The target is a VapC family toxin from a type II toxin-antitoxin system of the DPANN group, and the binder was an 85-residue minibinder.

Target sequence: MGCGQCQGYAAYGRNSEGVEKRMVKYFFDTYALVELIKRNPKFMPYGEYPLITTILNKIELYWWALNFNGEELGRIILNSISDVQEIPDEVIESAMRFRKEHRKKDFVYADAIGYAFARKHNLLFLTGNRQFRDLPGVEFVQ

Starting binder sequence: MVEVEVPKAEWAALLNLAVYLLGLNKVSVIKRDGMNVIVVDGDEKQLEKSIKDIDKEFENFPEETKKVAKKAKKKLEEELEIIKQ

A model of the two together, with the target as the first chain:
Amino acid sequence: MGCGQCQGYAAYGRNSEGVEKRMVKYFFDTYALVELIKRNPKFMPYGEYPLITTILNKIELYWWALNFNGEELGRIILNSISDVQEIPDEVIESAMRFRKEHRKKDFVYADAIGYAFARKHNLLFLTGNRQFRDLPGVEFVQ
Amino acid sequence: MVEVEVPKAEWAALLNLAVYLLGLNKVSVIKRDGMNVIVVDGDEKQLEKSIKDIDKEFENFPEETKKVAKKAKKKLEEELEIIKQ
């Protein structure tokens, strides 16, 4: 059911190479990643946390780069965001049920999957998308 | 040509620094021995502009990100000195 002494994320200090591991706390949606690239001061502090996102968000970010600036920015994004989270079947199921339950909001796949992933792992879904503002487990920033 | 090594854990520094430098130089990002490396190809004027503005552009980032930016600045300064000789 629930873990009485765990927070649903990996929090550790490690210095085997003199480097401390940072707490995993946020799932970064595409909105948040775009704002970080733009150096929006409201999003900059979140760069202190490990990057947790999925292949769908990376795809959306590359598409954004092509439309905003071009291929060079897109290639930097692909090479800078090399590790993304796998999307297990359980998250797919949760995300699609969530979409069906909120049919009028017409959540895109990346948002629904990212939100479901965040909920499963007790991460805060970091976004500026107003559709998420009043949902549980959201770190809403604008 | 300048190579700036960025620790794997500093993903935000990597992304933002690469994007900042791309605005002034030819830039690529490669992976080498568990590190990320920003490869910067700029002339004297492009490097001077990169060095001049980097502290201001990163002043609002967390301390670890600013440390990476300062390391990058030092590497760019070293290359600029070589070019001026």

The site combined hydrophobic target residues (F28, L36, I37, M44, L51, L73, I76 and I77) with polar ones, including R39, E48 and the stretch from N79 to D83. The binder laid its first helix across this surface, with a strand on one side and the end of its second helix and the following loop on the other. All structures and outcomes here were computational predictions, and none came from an assay. Each variant was built on the best design so far, which I call the parent.

The first variant made two swaps in the binder's first helix, A to Y at position 12 and L to G at position 22. A12 had touched only target G47, while L22 had rested against E72, L73 and I76. The variant scored above the starting design and became the parent. Y12 reached target L36 and M44 as well as G47 and hydrogen-bonded to the L36 backbone, whereas G22 only grazed I76. Binder W11 also gained a hydrogen bond to the G47 backbone and a contact with I81. The tyrosine plausibly filled space that alanine had left empty, though the two swaps could not be credited separately.

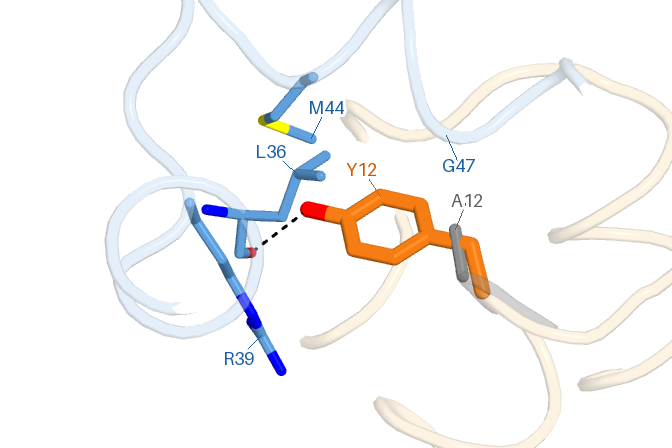
A to Y at position 12 near target L36, R39, M44 and G47, with the old side chain gray, the new one orange and the target's residues blue. Throughout, dashed lines are the polar contacts of just the one model drawn; the text goes by what most predictions agree on, which may be fewer bonds.

Next came E to A at position 57, in the second helix, and N to Y at position 60, in the loop after it. E57 had formed a salt bridge with target R39, and N60 had brushed M44. This design ranked lower than the parent. A57 made a backbone hydrogen bond to R39, and Y60 gained no further hold on M44. Binder W11 lost several contacts, which may have mattered more than the missing salt bridge.

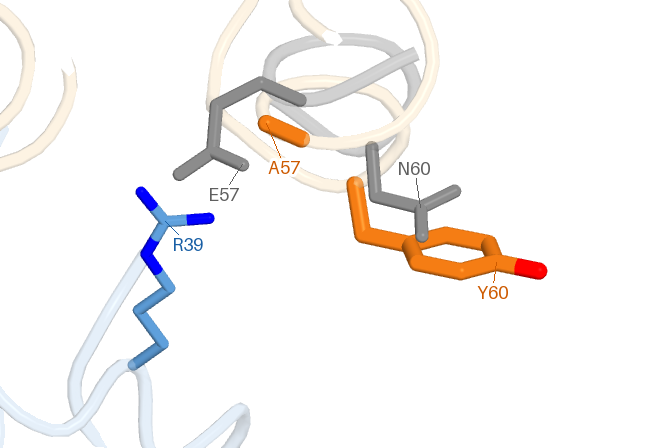
E to A at position 57 and N to Y at position 60, with target R39.

Another variant combined Y to N at position 12 with L to M at position 15. Y12 had engaged target L36, M44 and G47, and L15 had lain against I37, I77 and S80. The modelled interface deteriorated sharply. N12 touched only G47, and M15 lost I77. Asparagine could make hydrogen bonds, but was probably too short and polar to stand in for a ring against leucine and methionine.

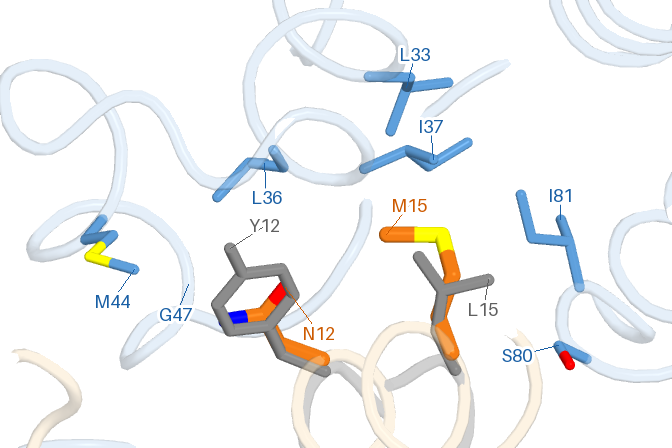
L to M at position 15 and Y to N at position 12, among target L36, I37, M44, G47 and S80.

Y to N at position 12 was also paired with A to H at position 18. Unlike the well-engaged Y12, A18 had only skimmed target I76 and S80. The result scored far below the parent. H18 reached I76 and N79, N12 again kept only G47, and the binder shifted on the target. Two large drops sharing N12 cast suspicion on it, although the bulky histidine could have contributed to the shift.

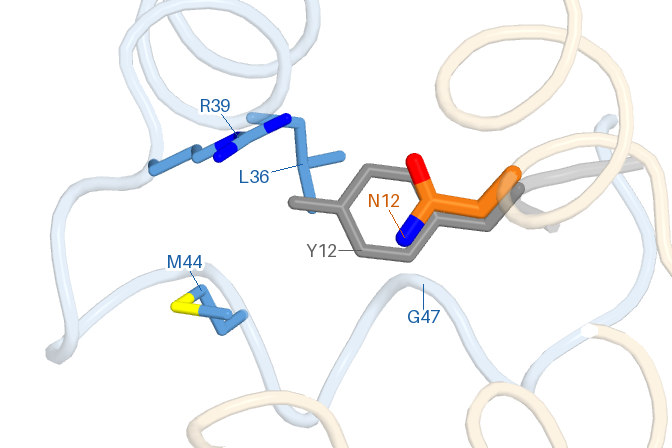
Y to N at position 12, beside target L36, R39, M44 and G47.

Two aromatic residues were then exchanged, W to Y at position 11 and F to W at position 61. W11, in the first helix, had contacted target F28, L36, G47, L51 and I81 and hydrogen-bonded to the G47 and Y49 backbones. F61, in the loop, had leaned on R39 and M44. This variant ranked much lower. Y11 touched only P50 and L51 and made neither hydrogen bond, while W61 added L36. The binder moved, and Y12 lost its hydrogen bond too. Tyrosine likely could not reproduce the broad fit of the indole.

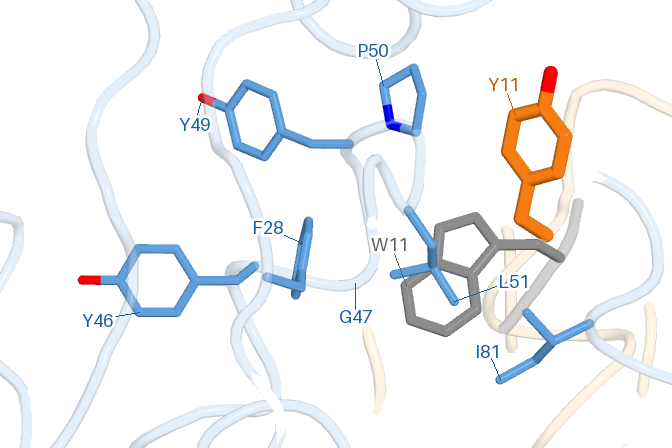
W to Y at position 11, with target F28, G47, Y49, P50, L51 and I81.

The following swaps were Y to F at position 12 and L to E at position 14. The Y12 hydroxyl had been bonded to the target's L36 backbone, and L14 had sat against S80. The design scored below the parent. F12 kept the ring's contacts with L36, M44 and G47 but had no hydroxyl to donate a hydrogen bond. E14 formed one to S80, while binder W11 lost contacts. The hydroxyl may have helped seat the helix, though the new charge was another possible cause.

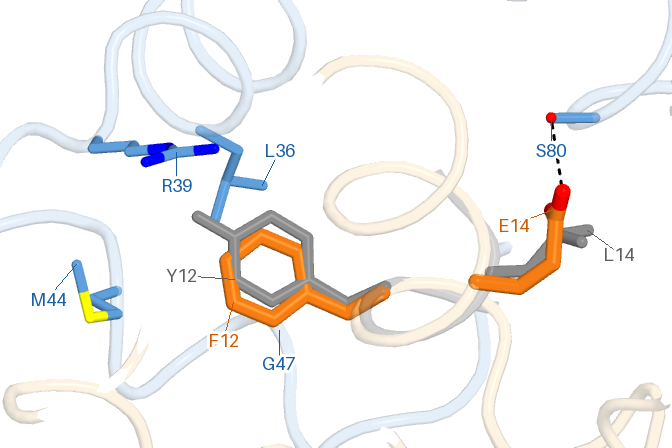
Y to F at position 12 and L to E at position 14, near target L36, M44, G47 and S80.

Y to W at position 12 was tried with F to P at position 61. Both original rings had touched target M44, with Y12 also on L36 and G47, and F61 on R39. The modelled interface deteriorated greatly. W12 contacted L36, R39 and G47 but lost M44 and the hydrogen bond, and P61 hardly reached M44. Uncovering that methionine from both sides was a plausible cause, and proline may also have constrained the loop.

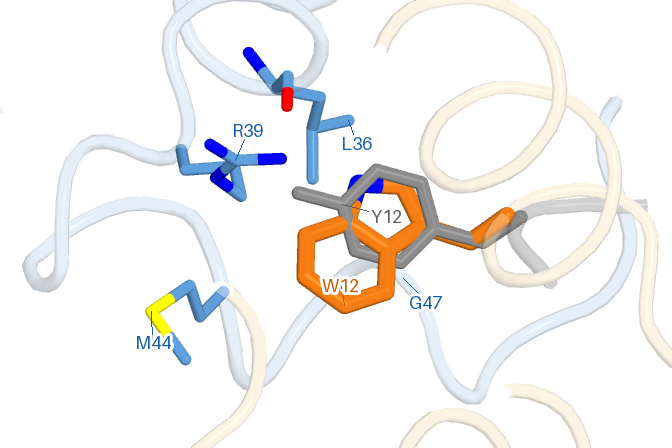
Y to W at position 12, beside target L36, R39, M44 and G47.

One variant changed adjacent residues, W to F at position 11 and Y to A at position 12. Between them, the old side chains had spanned target F28, L36, M44, G47, L51 and I81 and bonded to the backbone. It ranked lower than the parent. F11 still nestled among F28, L36, G47, Y49, P50 and L51, while A12 touched only G47, and neither made a hydrogen bond. The phenyl ring's broad contact may have limited the damage, but the contacts did not explain why this A12 design fell less than those with N12.

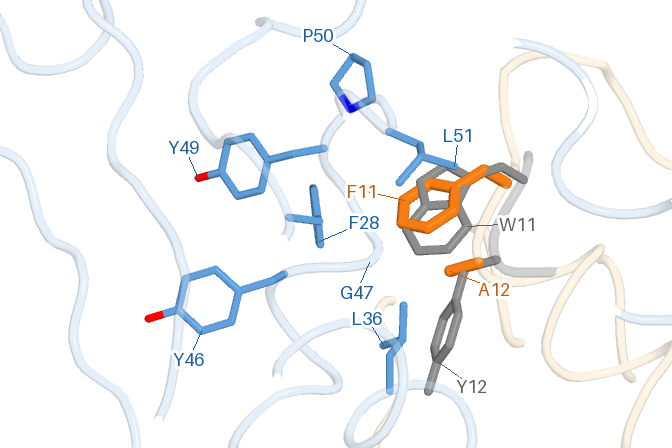
W to F at position 11 and Y to A at position 12, with target F28, L36, G47, Y49, P50 and L51.

F to R at position 61 came with E to D at position 64, in the third helix. F61 had covered target R39 and M44, and E64 had just reached the target's V19. The variant scored below its parent. R61 kept both contacts but put a positive charge near R39, and D64 had no lasting contact. Arginine's long chain probably replaced some of the ring's packing, with less suitable chemistry.

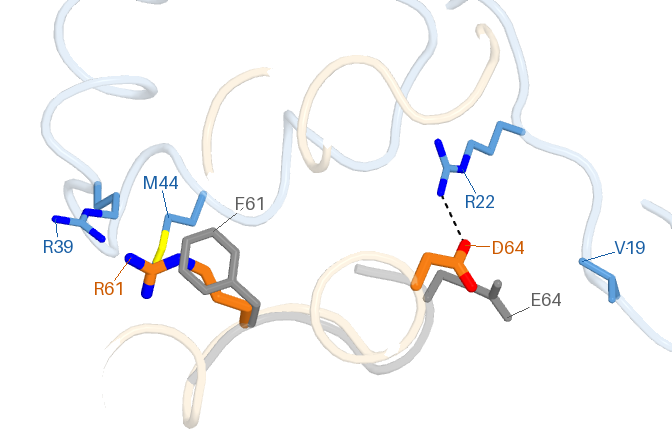
F to R at position 61 and E to D at position 64, with target V19, R22, R39 and M44.

Then came L to S at position 14 and E to R at position 57. L14 had touched target S80, and E57 had held the salt bridge to R39. The modelled interface improved, and this variant became the parent. S14 made no steady contact, and R57 lay against R39 despite their like charges. Binder N16 also lost its hydrogen bond to R39. The contacts did not explain the gain.

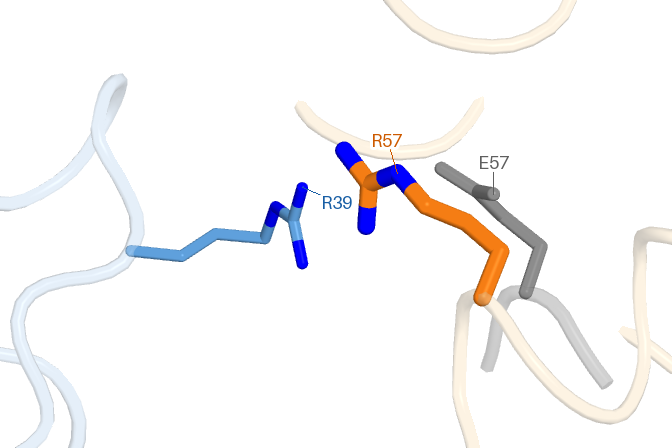
E to R at position 57, next to target R39.

The new parent received A to T at position 18 and F to A at position 61. A18 had been at the fringe of target I76 and S80, and F61 had still rested on R39 and M44. This design ranked far lower. T18 made contact with I76, but binder V27 lost its own contact there, and A61 scarcely touched M44. As with proline, a small side chain at position 61 probably left too much of that surface bare.

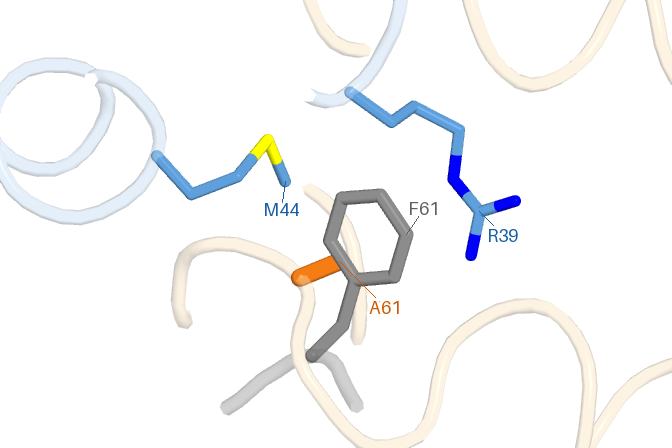
F to A at position 61, near target R39 and M44.

R to E at position 57 reversed an earlier swap, alongside I to V at position 83 in the third helix. R57 had adjoined target R39, and binder I83 had made no steady contact. The variant scored about level with the parent, which was kept. The salt bridge returned, as did the hydrogen bond from binder N16 to R39, and V83 stayed clear of the target. Charge at position 57 therefore seemed to matter little, perhaps because water screened it. That hinted that S14 lay behind the preceding gain, though it was never tested alone.

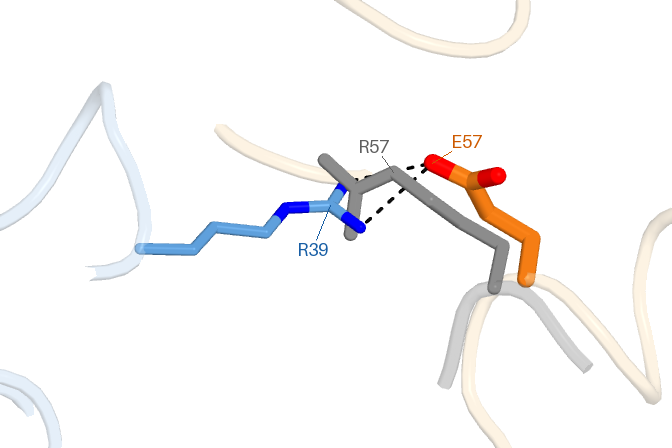
R to E at position 57, next to target R39.

In the binder's second strand, K to H at position 26 was combined with V to Q at position 29. K26 had grazed target E72, and V29 had lain against N79. The ranking was essentially unchanged, so the parent stayed. H26 had no steady contact, while Q29 touched I76 and hydrogen-bonded to its backbone and to S80. Those bonds may only have repaid the cost of taking polar groups out of water, and binder L15 lost I77 as well.

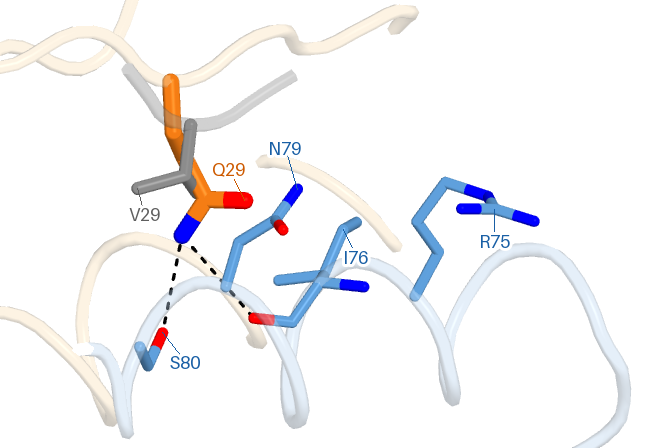
V to Q at position 29, with target R75, I76, N79 and S80.

A further variant carried G to P at position 22 and K to L at position 31. G22 had lightly touched target I76, and K31, in the second strand, had contacted and hydrogen-bonded to S82. It scored well below the parent, a large drop. P22 made no steady contact, L31 only brushed S82, and binder W11, L15 and V27 each lost a hydrophobic partner. Proline may have distorted the helix, and leucine could not replace lysine's hydrogen bond.

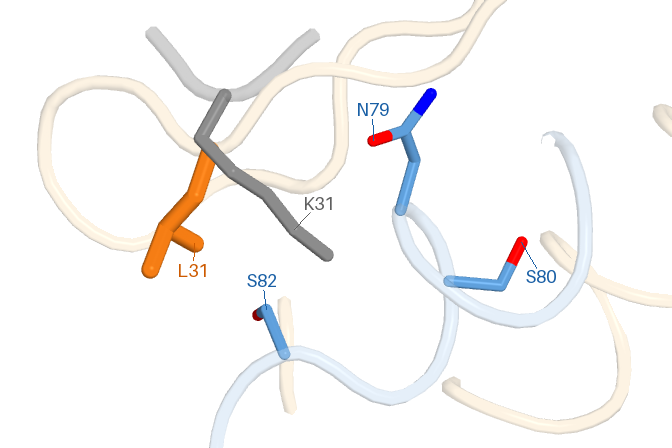
K to L at position 31, beside target N79, S80 and S82.

V to A at position 19 was paired with G to L at position 22, restoring the starting leucine. V19 had rested on target L73, and G22 had been at the edge of I76. The modelled interface deteriorated. L22 regained E72, L73 and I76, but A19 made only glancing contacts, and binder V27 lost I76. Either valine's packing was missed or leucine's bulk seated the binder less well.

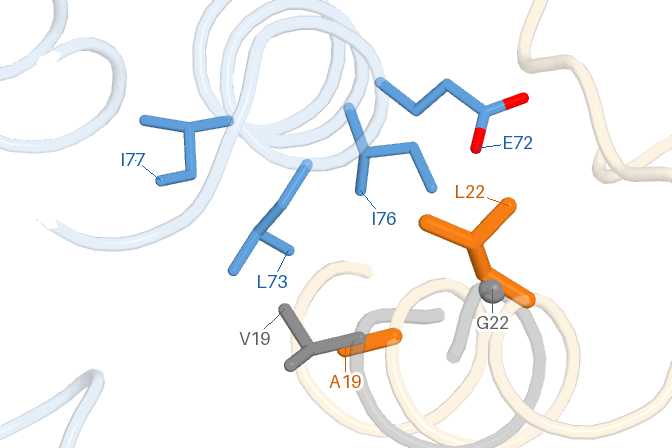
G to L at position 22 and V to A at position 19, with target E72, L73, I76 and I77.

Y to F at position 12 returned, now with P to F at position 62. Y12 had retained its hydrogen bond to target L36, and P62, in the loop, had touched E48. The variant ranked below the parent. F12 again kept the packing without the hydrogen bond, and F62 contacted P45 and E48. A second decline with F12, under a different partner swap, strengthened the inference that the hydroxyl mattered.

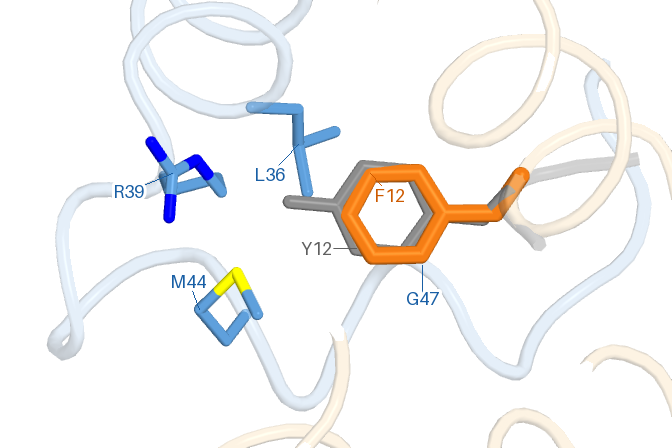
Y to F at position 12, beside target L36, R39, M44 and G47.

N to T at position 25 and K to R at position 26 altered the loop and strand after the first helix. N25 had made no steady contact, and K26 had only skimmed target E72. This variant scored about the same as the parent and was not carried forward. Neither new residue engaged the target steadily, which suggested that both positions lay outside the working interface.

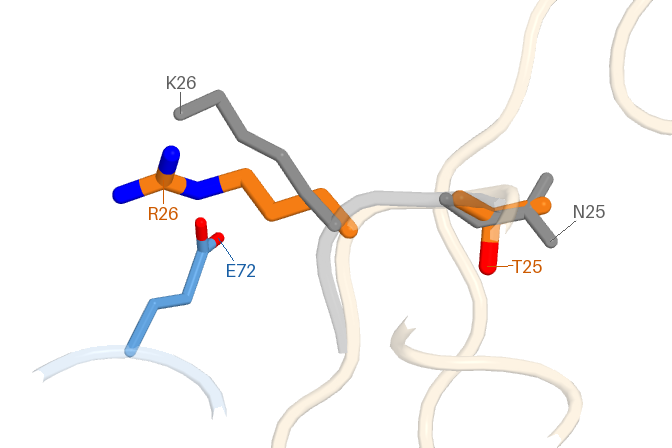
K to R at position 26 and N to T at position 25, with target E72.

The best design overall carried A to Y at position 12, L to S at position 14, L to G at position 22 and E to R at position 57. It ranked far higher than the starting design, and its interface was predicted with confidence.

Final binder sequence: MVEVEVPKAEWYASLNLAVYLGGLNKVSVIKRDGMNVIVVDGDEKQLEKSIKDIDKRFENFPEETKKVAKKAKKKLEEELEIIKQ

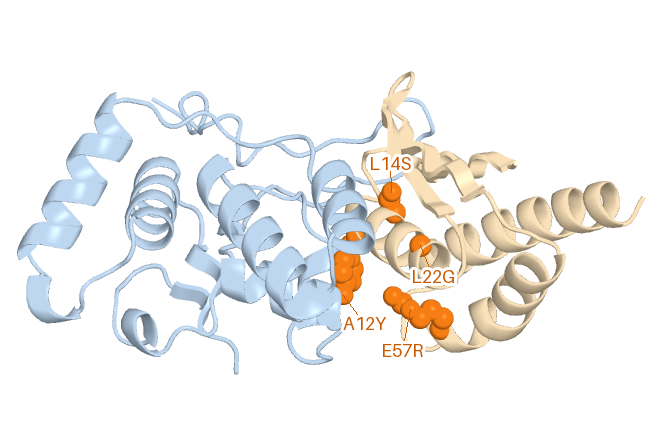
The whole final complex, with the target pale blue, the binder pale orange and the side chains that differ from the start as orange spheres.

For this target, the predictions favored three aromatic anchors, although every swap at them came paired with another. Binder position 11 suited tryptophan, which filled the space among target F28, G47, L51 and I81 while bonding to the backbone. Position 12 suited tyrosine, with its ring on L36 and M44 and its hydroxyl on the L36 backbone. Position 61 suited phenylalanine, lying over R39 and M44. Around them, the favored design kept aliphatic L15, V19 and V27 against target I77, L73 and I76, with K31 bonding to S82 and K8 pairing with D83.

Small residues were favored or tolerated at binder positions 14, 18 and 22, while positions 25, 26, 29 and 57 accepted the alternatives seen in the level-scoring variants. The predictions argued against shrinking the anchors, removing their hydrogen-bond donors or simply enlarging their rings, and against designs with proline at position 22 or 61. An added salt bridge or hydrogen bond at the rim was not enough to improve the modelled interface.